# Reshaping a minibinder against a Vibrio MmcQ/YjbR family protein

The binder covers a largely hydrophobic stretch of the target's β-sheet, along with a neighbouring helix and nearby loops. The target is an MmcQ/YjbR family DNA-binding protein from an unclassified Vibrio, and the sequence used may be a single domain of it.

Target: DALVFKGKGKMFAISAERGGREYVSVKVKPEDGEVLTSQFIDITPGYHLNKRHWVTVYFNGDAEDGLIQDLCERSYDLVVAKLPKAQRTLLGH

Starting binder: PPFFRFPEGGDLTLERIREYLTRLMADDGRVIHFSDETIRRAVAASGPDDDDPLEALSDLADQ

Here is the predicted structure of the unmutated complex.
Amino acid sequence: DALVFKGKGKMFAISAERGGREYVSVKVKPEDGEVLTSQFIDITPGYHLNKRHWVTVYFNGDAEDGLIQDLCERSYDLVVAKLPKAQRTLLGH
Amino acid sequence: PPFFRFPEGGDLTLERIREYLTRLMADDGRVIHFSDETIRRAVAASGPDDDDPLEALSDLADQ
């Protein structure tokens, strides 16, 4: 079974298990999703989600826990629009 | 929200991430539980070009 996490009425994370592996799926900017899925074996395009805007991150793989936490926080921020323009300028997207 | 800290190399688990996500969404969040069957039916009913079927399902659950 899956738990869906919503902020301000918008889904920002899903946590579940697939094939014995636990994961969290989070919302991303599409360009960031492309980089993440290319760099990490255990980050894949969103499972049952829009593959441009979501990634699925399996636990205890090649993505460190700190990265997983950061991705959760970034997803929440995207959904609640805490950093719309500053994100682009600061990170050089 | 506080950084994940596991006693002496503890692994990340669903319980740990869910606890963190709950704290992250604090006062404006909601948690919705979907069974695997509910998810499969929502995905099967959607077309390849539909909006995210799980996001649509979660919107209906708020009604």

The 63-residue binder lays its first helix against the target's sheet and helix, pairs a strand with the target's N-terminal strand, and adds contacts from its second and third helices. All structures and effects on binding here are computed, and none has been tested by experiment. Each round applies one or more substitutions to the current lead, the best design so far.

Round 1. The binder is changed by F4W, L14F and I39R, and what follows is a predicted impairment of binding. In the starting binder, loop residue F4 rests on target Q69, first-helix L14 fits against target S15, A16, E22 and F59, and second-helix I39 grazes target A2 and H48. All three replacements are larger, so crowding is possible, but the variant cannot be placed reliably enough to show a cause. The starting design remains the lead.

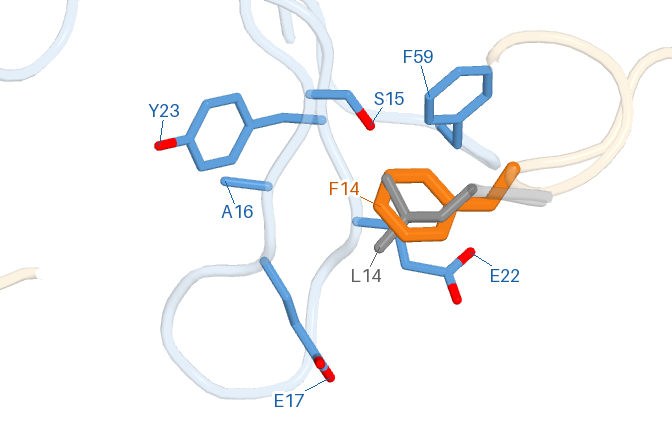
Binder L14F near target S15, A16, E22 and F59, with the old side chain gray, the new one orange and target residues blue. The close-ups each come from a single predicted structure, whose polar contacts are dashed; the text counts only contacts that most of the models share.

Round 2. When it comes to F6L, predicted binding stays about where it was. This loop position trades contact with target D65 for packing and a backbone hydrogen bond with target Q69, while binder Y20 shifts from target E73 toward Q69 and C72. Gains and losses may cancel, and the substitution is not kept.

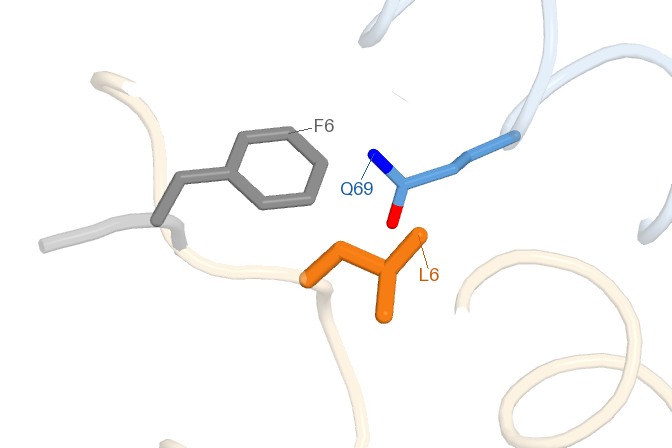
Binder F6L beside target Q69, with the old binder laid onto the new pose.

Round 3. When L21M is applied, binding should persist essentially unchanged. Both side chains reach from the first helix into the patch formed by target F5, F12, A13 and C72. Flexible, nonpolar methionine seems to fill it about as well as leucine, which stays in the lead.

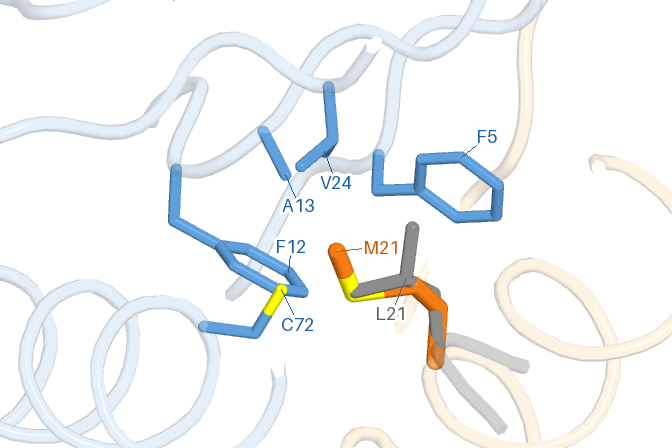
Binder L21M among target F5, F12, A13, V24 and C72.

Round 4. R30K is a probable wash for binding. This strand position hydrogen-bonds to target K6 backbone to backbone, and lysine preserves both that bond and the positive charge, which may be why little changes. The lead keeps R30.

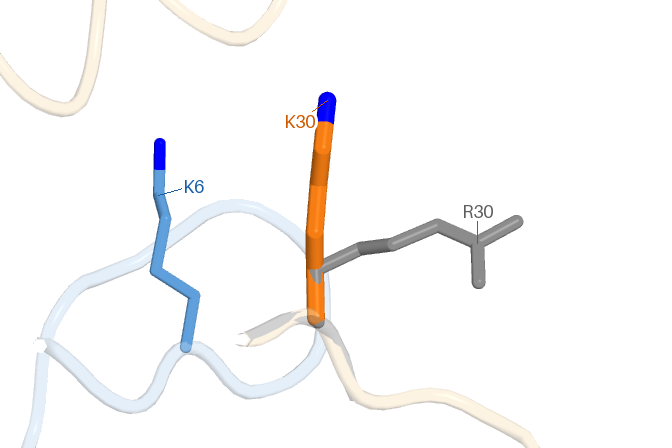
Binder R30K next to target K6.

Round 5. The effect of D62P on affinity is expected to be negligible. Proline, at the end of the third helix, gives up a salt bridge with target K6 and finds no lasting contact in return. An ion pair so near the binder's terminus may be worth little. The current lead stands.

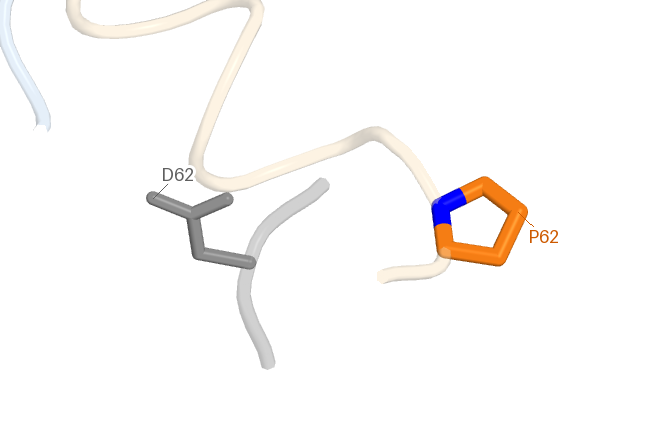
Binder D62P, with the old binder laid onto the new pose and no target residue close enough to draw.

Round 6. The binder is changed by Y20F, with no net effect predicted. Removing the hydroxyl costs this first-helix residue its hydrogen bond to target E73, but the ring still lies on target Q69 and E73 and now meets C72. The ring appears to matter more than the hydroxyl. Y20 is retained.

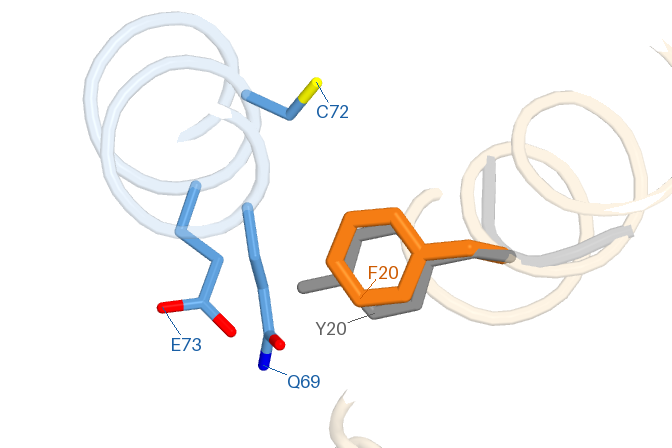
Binder Y20F against target Q69, C72 and E73.

Round 7. As for T22W, modelled binding holds roughly level. Threonine in the first helix only brushes target F5, and the much larger tryptophan does no more. Extra hydrophobic surface presumably helps little unless the target buries it, and the substitution is dropped.

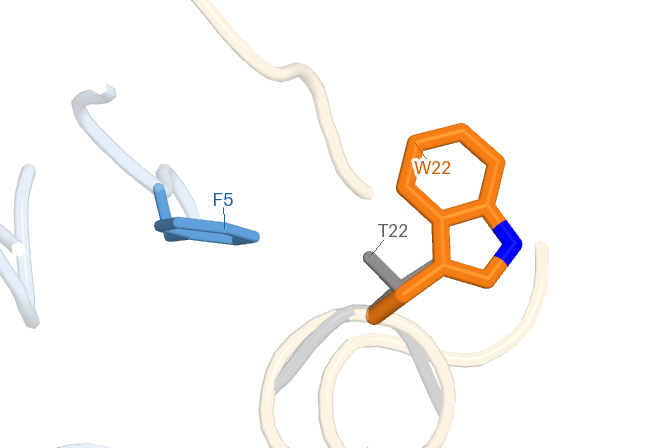
Binder T22W near target F5.

Round 8. When P53V is applied, binding should strengthen. Proline, near the start of the third helix, hardly reaches target H48, whereas valine forms a backbone-to-backbone hydrogen bond with it. Binder D51 also gains hydrogen bonds to the backbone of target L49 and K51. Valine has the amide hydrogen that proline lacks, and its branched side chain may help seat this segment against the target loop. This variant becomes the current lead.

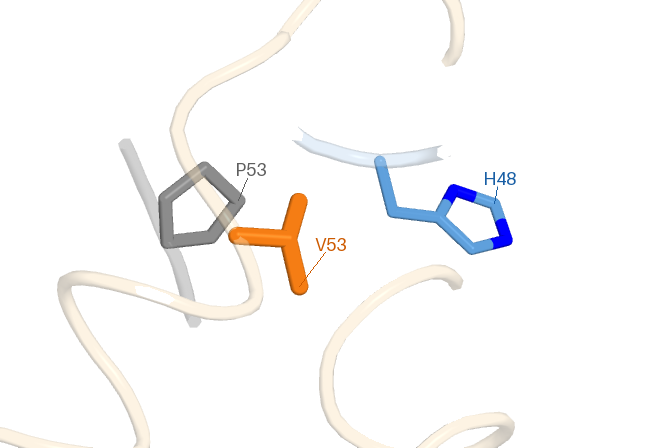
Binder P53V beside target H48.

Round 9. H33R is predicted to be a wash. On the binder's strand, arginine replaces a hydrogen bond to target D1 with a salt bridge and still lies against target D1 and L3. Binder R18 gains a hydrogen bond while binder D36, D51 and E55 lose theirs, perhaps offsetting any benefit. The lead is unchanged.

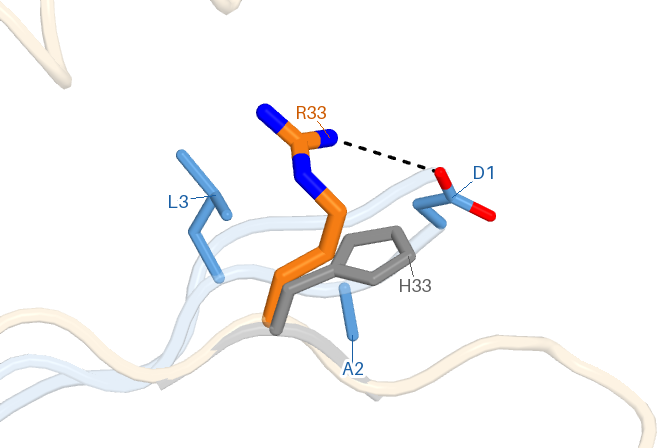
Binder H33R with target D1, A2 and L3.

Round 10. The computed effect of L54F on affinity is beneficial. Leucine in the third helix touches target I14, H48 and L49. Phenylalanine keeps those contacts and the backbone hydrogen bond to H48, and extends to target A2, V4 and M11, suggesting that it fills a hydrophobic pocket more completely. Nearby, binder D50 gains hydrogen bonds to target H48 as binder D51 loses some contacts. L54F is carried forward.

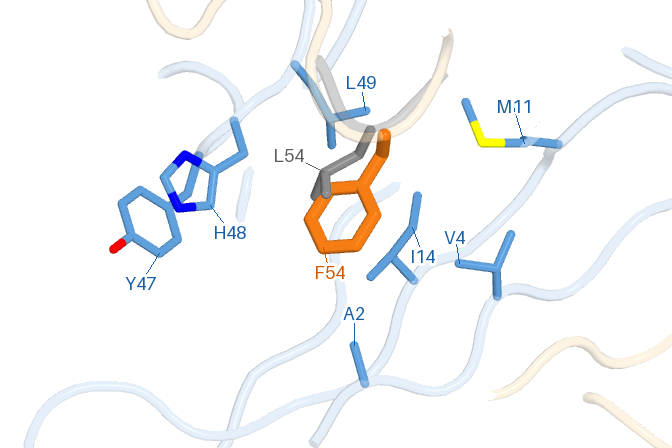
Binder L54F among target A2, V4, M11, I14, H48 and L49.

Round 11. The binder is changed by T13I, F34Y and I39F, and a large predicted impairment follows. In the lead, loop residue T13 and second-helix I39 only skim the target, while strand residue F34 pairs with the backbone of target A2 and leans on V4. Added bulk or a buried hydroxyl could disturb the fit, but without a trustworthy model of the complex the cause stays open. All three are discarded.

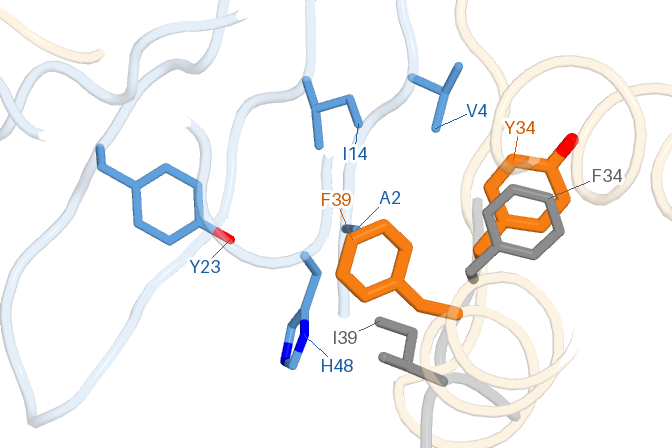
Binder F34Y and I39F near target A2, V4, I14, Y23 and H48.

Round 12. When it comes to H33R, V43R and D51S together, predicted binding gets better. Binder R33 forms a salt bridge with target D1, whose backbone gains a hydrogen bond from binder R18. In the second helix, R43 meets target H48 as valine did, and loop residue S51 preserves a backbone bond to target N50. H33R alone made no clear difference on an earlier lead, so the gain cannot be assigned to one substitution. All three enter the current lead.

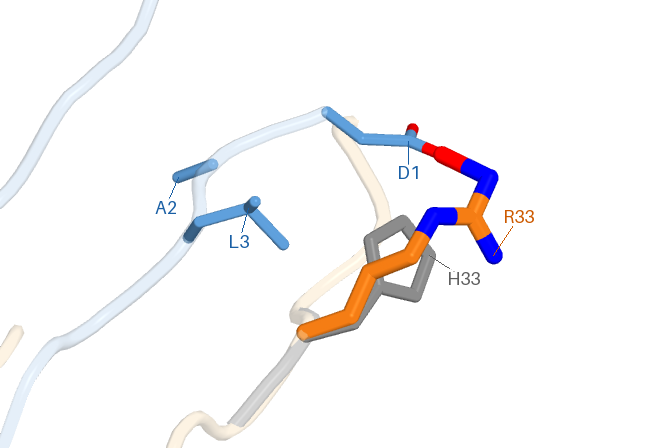
Binder H33R alongside target D1, A2 and L3.

Round 13. When I17L, R33H and D50P are applied, binding should weaken sharply. First-helix L17 keeps contact with target F59 and adds V24, but binder H33 gives up the salt bridge to target D1. Proline at loop position 50 loses aspartate's hydrogen bonds to target H48 and its salt bridge to target K51. These polar losses are a plausible cause, though their shares cannot be separated. The lead stands.

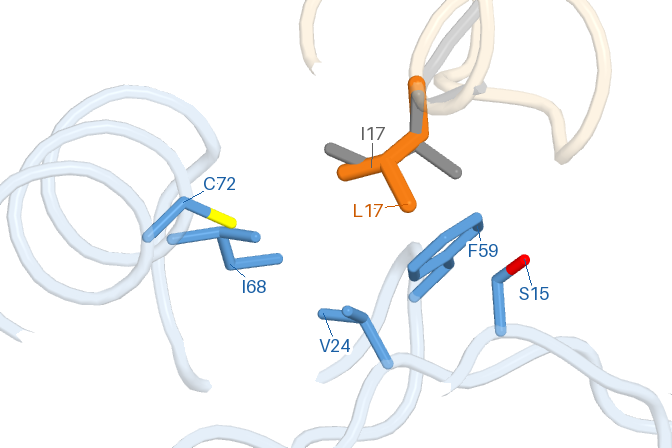
Binder I17L among target S15, V24, F59, I68 and C72.

Round 14. F54S brings a large predicted impairment. Of the target pocket around the phenylalanine, serine reaches only M11. The backbone bond to target H48 disappears, and binder D50 loses part of its hold on that residue. Together with round 10, this suggests that the pocket rewards hydrophobic bulk, with phenylalanine ahead of both leucine and serine. F54 stays.

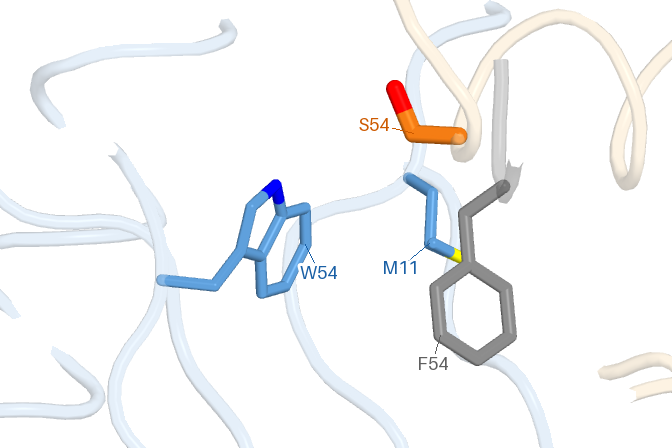
Binder F54S near target M11 and W54, with the old binder laid onto the new pose.

Round 15. The expected effect of D28G, R33H and V53A on affinity is strongly detrimental. Binder loop position 28 makes little contact either way, although glycine may loosen the chain. Binder H33 again forfeits the salt bridge to target D1, and A53 loses valine's packing and backbone bond with target H48. Alanine also has an amide hydrogen, so that alone seems not to secure the bond. No single cause is isolated, and the set is rejected.

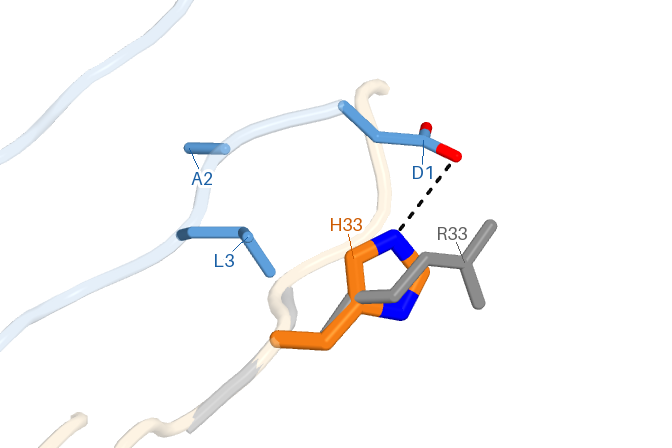
Binder R33H with target D1, A2 and L3.

Round 16. The binder is changed by L12M, V53S and D62E, and modelled binding falls steeply. Loop residue M12 loses leucine's contact with target I68, yet binder S53 still bonds to and touches target H48, and binder E62 keeps the salt bridge to target K6. Elsewhere, binder D11 leaves target N60 and binder F54 leaves target A2, while the first helix gains contacts. These modest shifts do not readily explain so large a drop. None of the three is kept.

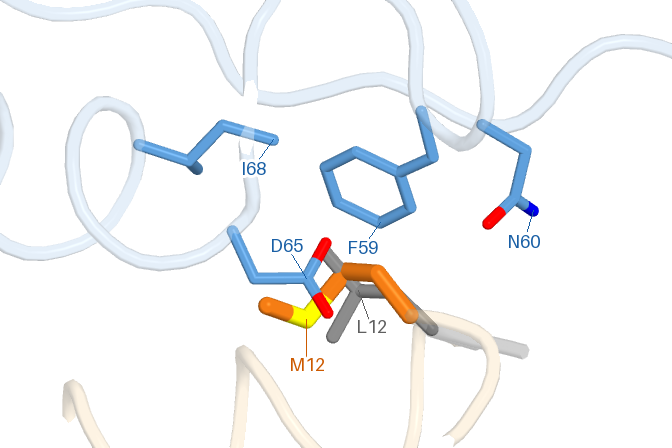
Binder L12M near target F59, N60, D65 and I68.

Round 17. As for D52N, predicted binding stays about where it was. At the start of the third helix, aspartate and asparagine alike make only glancing contact with target H48, so the charge here appears to matter little. The lead keeps D52.

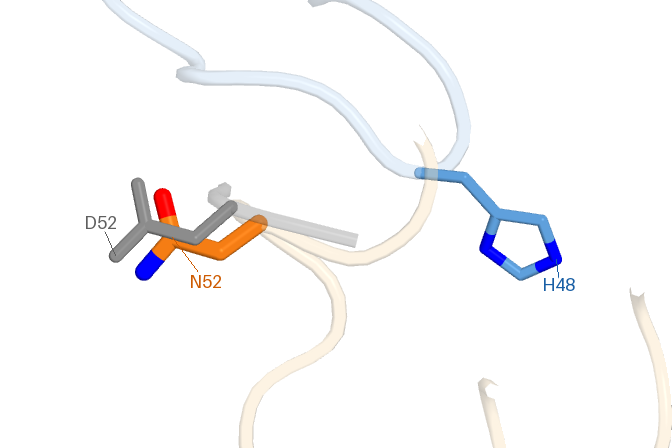
Binder D52N beside target H48.

The best design is the lead from round 12. It carries H33R, V43R, D51S, P53V and L54F, and is predicted to bind far better than the starting binder, with a confidently modelled interface.

Final binder: PPFFRFPEGGDLTLERIREYLTRLMADDGRVIRFSDETIRRARAASGPDDSDVFEALSDLADQ

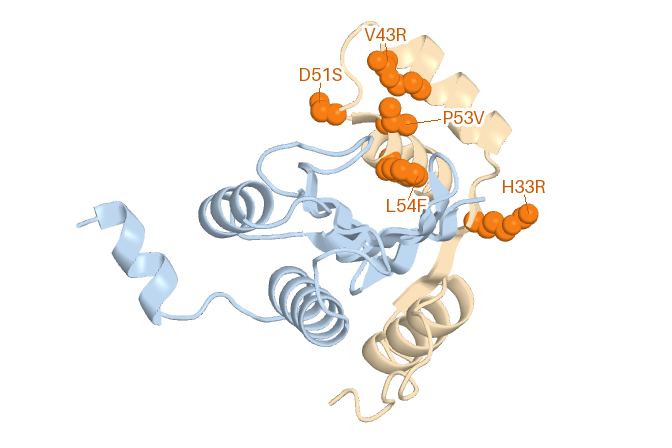
The final complex, with the target pale blue, the binder pale orange and side chains that differ from the start as orange spheres.

The predictions favor a binder that combines hydrophobic packing with backbone pairing. Nonpolar binder residues L12, L14, I17, L21, L24 and M25 cover the surface around target F5, F59 and C72, with binder R18 and Y20 adding hydrogen bonds. Methionine is tolerated at binder position 21, as is phenylalanine at 20. Binder strand residues 30, 32 and 34 pair with target K6, V4 and A2.

The clearest predicted gains lie at the target loop around H48. Binder position 54 does best with a large aromatic side chain, and position 53 with valine, which packs there while leaving its backbone free to bond. The best design also has aspartate at 50 facing target H48 and K51, and arginine at 33 facing target D1, although support for both comes only from combined substitutions.

The predictions argue against a small polar residue at binder position 54 and proline at 53. More tentatively, because these were tried only in groups, they disfavor proline at 50, smaller side chains at 53, methionine at 12 and added bulk at 14, 34 or 39.